Target, L-rhamnose mutarotase: MQRVCFLLKVRRDRIAEYRERHAAVWPEMCEALSATGWHNYSLFLRDDGLLVGYLETEDFAAARSGMEATEVNARWQAEMGPLFESLDGDRPDEAMKPLTEVFHLA

Starting antibody Fv (heavy chain H: and light chain L:, each numbered sequentially): VH: EVQLVQSGAEVKKPGASVKVSCKASGYTFGHDSFHWVRQAPGQGLEWIGGILPKFGRIVYRRKFQGRVTMTADTSTSTVYMELSSLRSEDTAVYYCARWLAKTHKLVWGQGTLVTVSS VL: DVQVTQSPSSLSASVGDRVTITCRSSQSIFDLFSVNTFSWYLHKPGKAPQLLIYETSNRASGVPDRFSGSGSGTDFTLTISSLQPEDFATYYCMQKSSLRLTFGQGTKVEIK

Nothing here is measured in the lab; every structure and every effect on binding is a model's prediction.

## Candidate 1: L:S98T

Does L:S98T gain or lose affinity compared with the starting design?

Result: Neither; predicted affinity is about the same. L:Ser98 rests against target Glu68 and hydrogen-bonds to its backbone, whereas threonine only grazes that residue. Elsewhere, L:Leu32 gains contact with target Met96, so the lost bond may be either minor or offset. The start remains the template, meaning the best design so far, on which each swap is made.

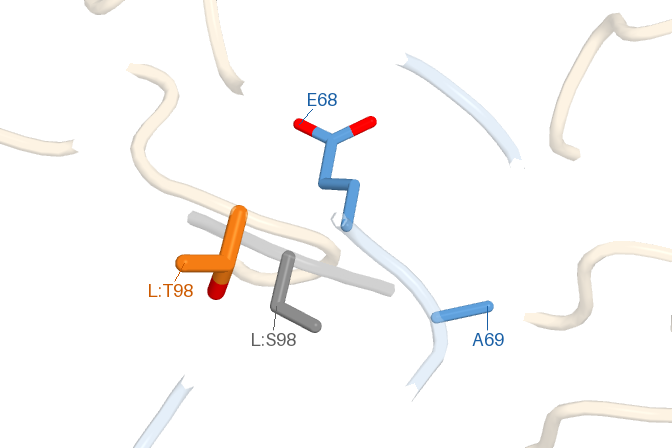
L:S98T, with the old side chain in gray, the new one in orange, and target Glu68 and Ala69 in blue. Each close-up shows one of several predicted models, with close polar atoms joined by dashes; the text follows the consensus of the predictions, so the two can differ.

## Candidate 2: H:L52Y

Could H:L52Y cost the binder some of its grip on the target?

Result: No, the predicted grip tightens. In CDR-H2, leucine only brushes target Ser65 and Ala69. The longer tyrosine hydrogen-bonds to target Glu68, a plausible source of the gain. H:Arg57 also gains a salt bridge to target Glu71, and L:Leu32 and L:Phe33 gain backbone hydrogen bonds to target Arg64, although L:Ser98 loses its bond to Glu68. This candidate becomes the template.

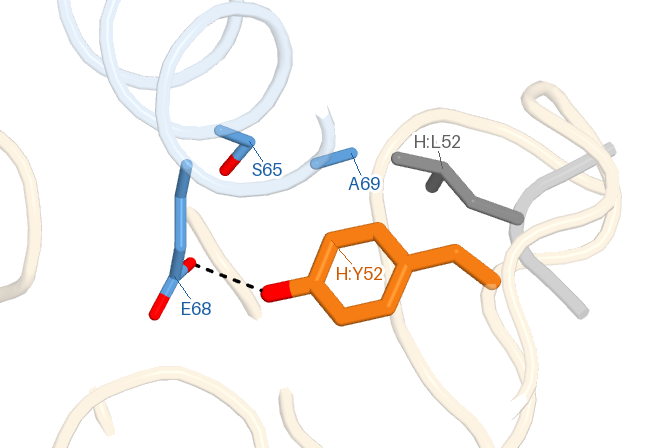
H:L52Y with target Ser65, Glu68 and Ala69.

## Candidate 3: L:K96D

What does L:K96D do to the binder's affinity for the target?

Result: It lowers predicted affinity sharply. L:Lys96, in CDR-L3, forms a salt bridge with target Glu68. Aspartate would replace that attraction with repulsion between two acids, though this is an inference, since the candidate cannot be placed reliably on the target.

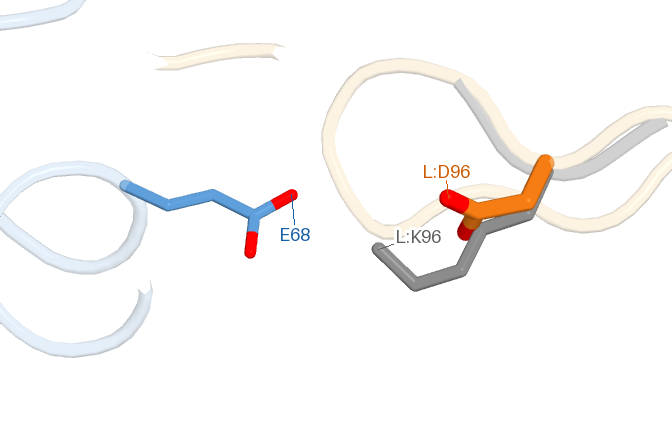
L:K96D laid onto the template's pose, with target Glu68.

## Candidate 4: L:T37R

What effect does L:T37R have on affinity?

Result: Computed affinity decreases. L:Thr37, in CDR-L1, lies against target Asp93. Arginine might seem a good partner for that acid, but it ends up near target Arg64, where the positive charges probably repel. The binder shifts, losing links that include a salt bridge from H:Lys102 to target Asp59.

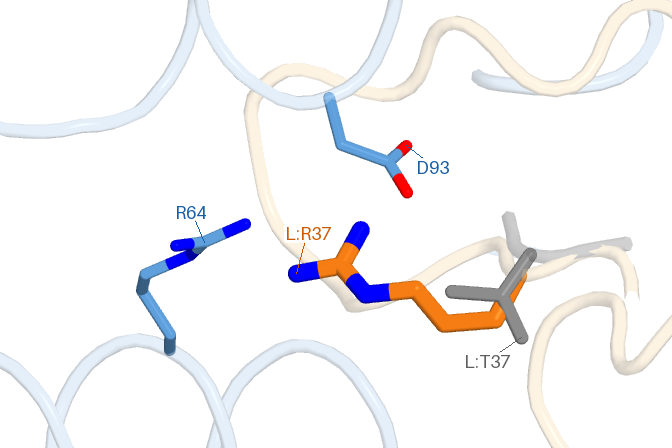
L:T37R with target Arg64 and Asp93, the template laid onto the candidate's pose.

## Candidate 5: L:K96F

How does L:K96F change affinity for the target?

Result: It is expected to lower it greatly. Phenylalanine cannot form lysine's salt bridge to target Glu68, and no trustworthy arrangement of the complex emerges. Since a neutral ring and an acid both fare badly here, the positive charge itself appears to matter.

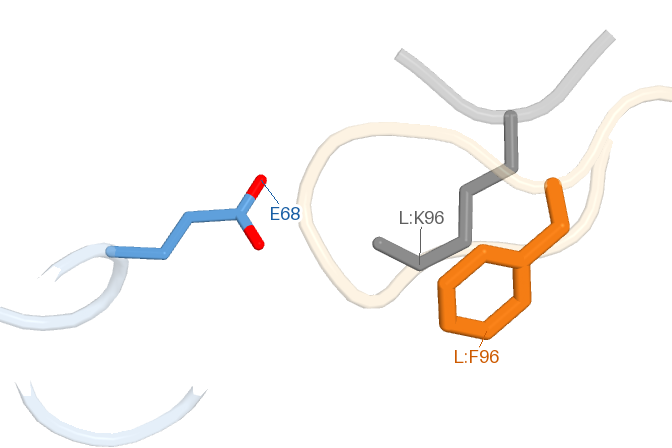
L:K96F with target Glu68.

## Candidate 6: L:L99Q

Does L:L99Q gain or lose affinity compared with the template?

Result: It gains a great deal of predicted affinity. Leucine at this CDR-L3 position simply leans on target Glu68. Glutamine keeps that contact and adds a hydrogen bond to the Glu68 backbone, suggesting that an amide suits this polar spot better than a hydrocarbon. H:Tyr52 now also presses against Glu68, and L:Phe33 reaches target Tyr41, while a few CDR-L1 contacts lapse. This candidate is the new template.

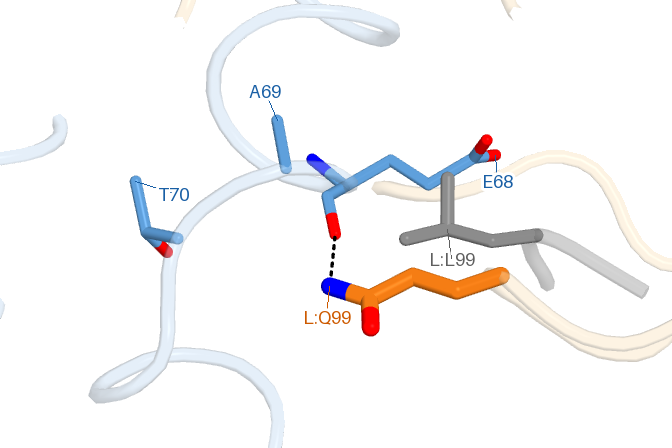
L:L99Q with target Glu68, Ala69 and Thr70.

## Candidate 7: H:Y52F

Could H:Y52F weaken the binder's hold on the target?

Result: Yes, the modelled hold loosens greatly. The swap removes only a hydroxyl. The ring still meets target Ala69, but both the hydrogen bond and the packing with target Glu68 disappear, as does the backbone bond from L:Val35 to that residue. Tyrosine's advantage thus seems to lie in its hydroxyl.

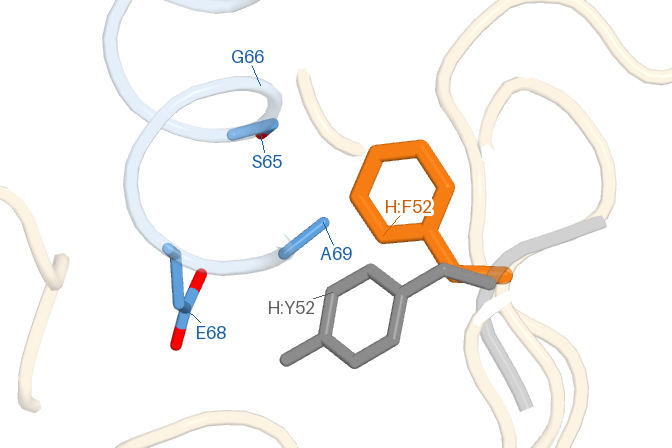
H:Y52F with target Ser65, Gly66, Glu68 and Ala69.

## Candidate 8: L:S34D

What does L:S34D do to affinity?

Result: It lowers it in the prediction. L:Ser34, in CDR-L1, touches target Glu68 and makes a backbone hydrogen bond to target Arg64. Aspartate keeps the contact but loses the bond, and its negative charge beside Glu68 is likely unfavorable.

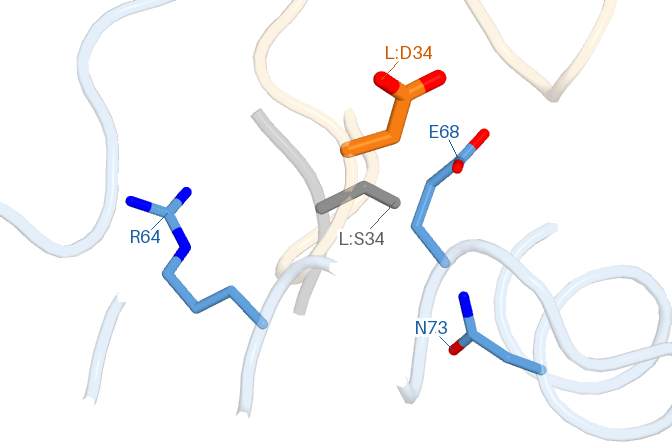
L:S34D with target Arg64, Glu68 and Asn73.

## Candidate 9: L:D31L

What is the effect of L:D31L on affinity for the target?

Result: Predicted affinity increases. L:Asp31, in CDR-L1, hydrogen-bonds to target Asn73 and lies against target Gln77. Leucine keeps only the Gln77 contact, but L:Ser34 takes over as a partner for Asn73. With that polar group still satisfied, an uncharged side chain may be easier to bury here. The swap joins the template.

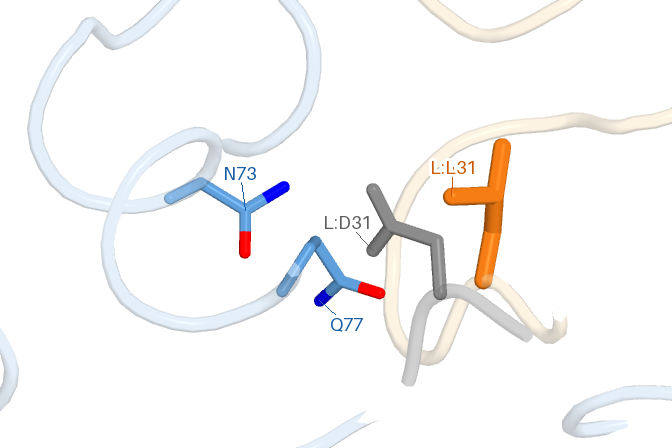
L:D31L with target Asn73 and Gln77.

## Candidate 10: H:Y52G

How does H:Y52G change affinity?

Result: A steep drop is expected. Lacking a side chain, glycine gives up tyrosine's hydrogen bond and packing with target Glu68 and scarcely reaches target Ala69. The binder shifts, and new heavy-chain contacts with target Thr36 apparently cannot compensate.

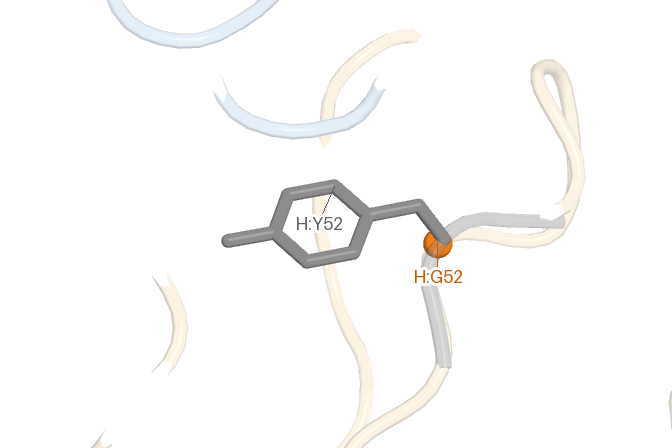
H:Y52G, the template laid onto the candidate's pose, with no target residue near enough to draw.

## Candidate 11: H:R57W

Does the H:R57W candidate gain or lose affinity relative to the template?

Result: It loses much of its predicted affinity. H:Arg57, in CDR-H2, rests on target Ala69 and pairs with the charge of target Glu71. Tryptophan covers target Ala69, Thr70 and Glu71 but forms no salt bridge, and H:Tyr52 comes away from target Glu68. Broader contact seems a poor trade for those polar links.

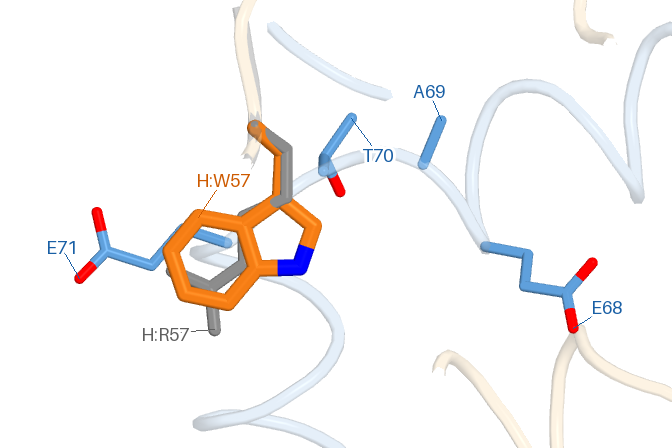
H:R57W with target Glu68 to Glu71, the template laid onto the candidate's pose.

## Candidate 12: L:V35R

Could L:V35R cost the binder some grip?

Result: Yes, the computed grip is far looser. L:Val35, in CDR-L1, makes a backbone hydrogen bond to target Glu68. Arginine loses it and, although it touches target Asp93, brings its charge close to target Arg64, as in L:T37R. H:Tyr52 also parts from Glu68, so the repulsion may unsettle the wider interface.

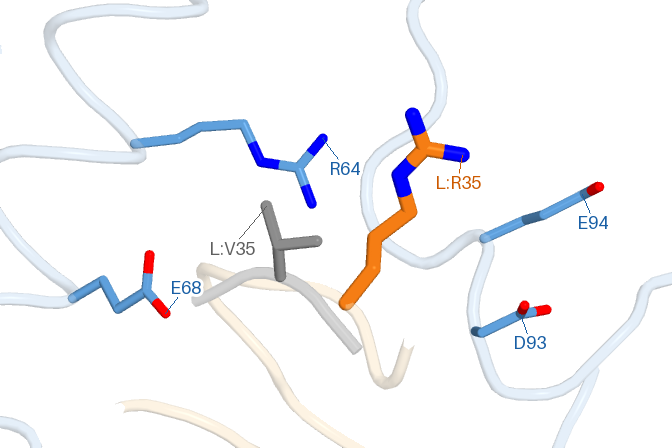
L:V35R with target Arg64, Glu68, Asp93 and Glu94.

## Candidate 13: L:L32I

What does L:L32I do to the binder's affinity?

Result: Nothing meaningful; predicted affinity holds steady. Both isomers at this CDR-L1 position contact target Gln77 and Phe84 and make a backbone hydrogen bond to Gln77. Isoleucine also reaches target Met80 and Met96, to no evident benefit. The template keeps leucine.

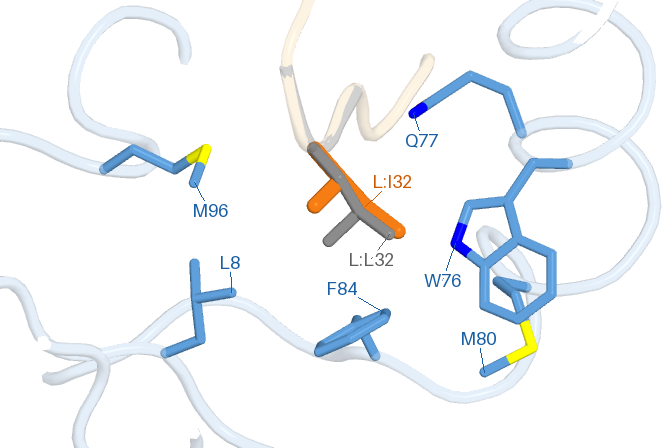
L:L32I with target residues including Gln77, Met80, Phe84 and Met96.

## Candidate 14: L:F33V

What effect does L:F33V have on affinity?

Result: Modelled affinity decreases sharply. L:Phe33, in CDR-L1, sits in a largely hydrophobic pocket formed by target Met29, Leu33, Trp38, Tyr41, Met67, Asn73 and Met96. Valine is probably too small to fill it, though the candidate's placement is too uncertain to assign new contacts.

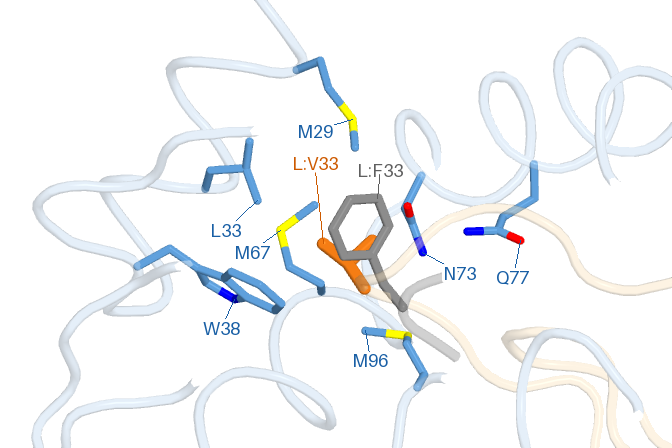
L:F33V with target residues including Met29, Leu33, Trp38, Met67 and Met96.

## Candidate 15: H:F55L

How does H:F55L alter affinity for the target?

Result: It is predicted to lower it greatly. H:Phe55, in CDR-H2, lies across target Ser65, Gly66 and Ala69, whose small size leaves an open face on the helix. A flat ring plausibly covers this face better than branched leucine, for which no dependable binding geometry is found.

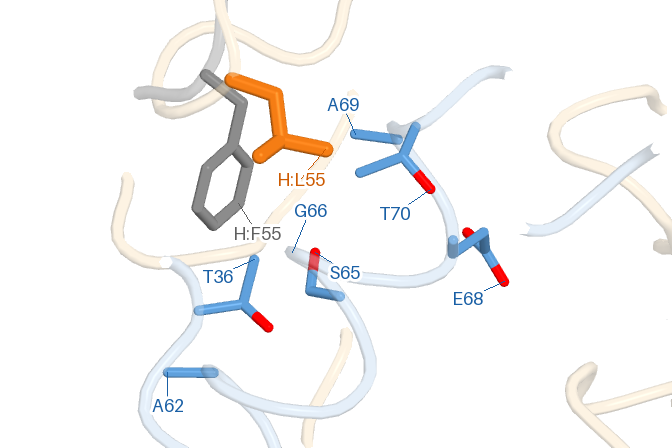
H:F55L laid onto the template's pose, with target residues including Ser65, Gly66 and Ala69.

## Candidate 16: L:E55Y

Does L:E55Y gain or lose affinity against the template?

Result: It loses predicted affinity. Glutamate at this CDR-L2 position only skims target Asp93, and tyrosine is just as marginal against target Arg91 and Asp93. Some heavy-chain contacts form while others, with target Ser65, break. The contacts do not clearly explain the loss.

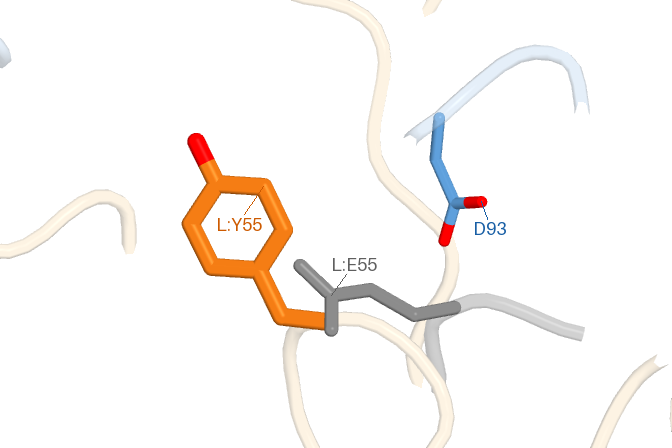
L:E55Y with target Asp93.

## Candidate 17: L:N36R

Could L:N36R loosen the binder's grip?

Result: Yes, the predicted grip weakens severely. Asparagine and arginine alike make only glancing contact with target Asp93, so local contacts offer no explanation. Farther away, H:Tyr52 loses target Glu68 and L:Phe33 loses target Tyr41, which suggests that this CDR-L1 swap acts indirectly.

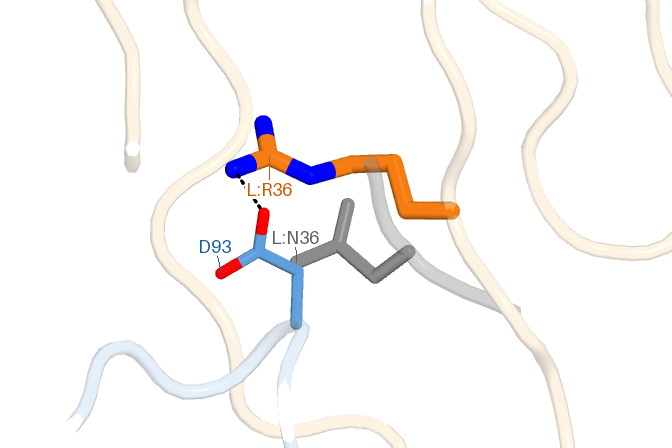
L:N36R with target Asp93.

## What this target wants

The best design carries H:L52Y, L:L99Q and L:D31L and is predicted to bind far better than the start: VH: EVQLVQSGAEVKKPGASVKVSCKASGYTFGHDSFHWVRQAPGQGLEWIGGIYPKFGRIVYRRKFQGRVTMTADTSTSTVYMELSSLRSEDTAVYYCARWLAKTHKLVWGQGTLVTVSS VL: DVQVTQSPSSLSASVGDRVTITCRSSQSIFLLFSVNTFSWYLHKPGKAPQLLIYETSNRASGVPDRFSGSGSGTDFTLTISSLQPEDFATYYCMQKSSQRLTFGQGTKVEIK

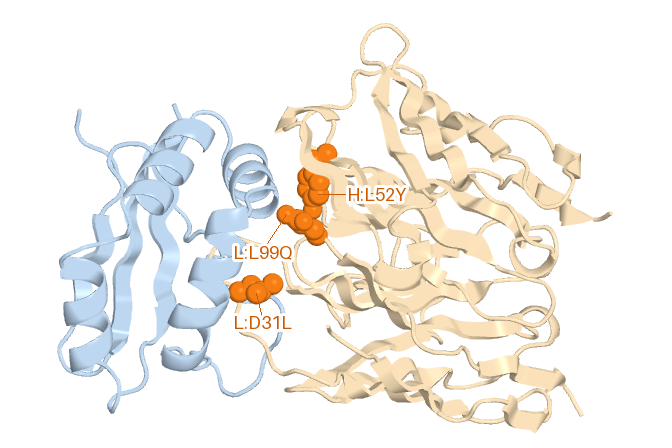
The final complex, with the target in pale blue, the binder in pale orange and side chains that differ from the start as orange spheres.

The predictions favor a binder that surrounds target Glu68 with polar partners: a positive lysine at L:96, a tyrosine with its hydroxyl at H:52, and a glutamine at L:99 to bond to the target backbone. Nearby, target Glu71 is best met by arginine at H:57.

They also favor aromatic rings at L:33, in the hydrophobic pocket, and at H:55, over the helix at target Gly66. Leucine is preferred to aspartate at L:31, while L:32 accepts leucine or isoleucine and L:98 accepts serine or threonine.

The predictions argue against acids near target Glu68 (L:34, L:96), arginine at L:35 to L:37, tyrosine at L:55, and smaller side chains in place of the key rings. Extra contact alone, as with tryptophan at H:57, is not expected to repay lost salt bridges and hydrogen bonds.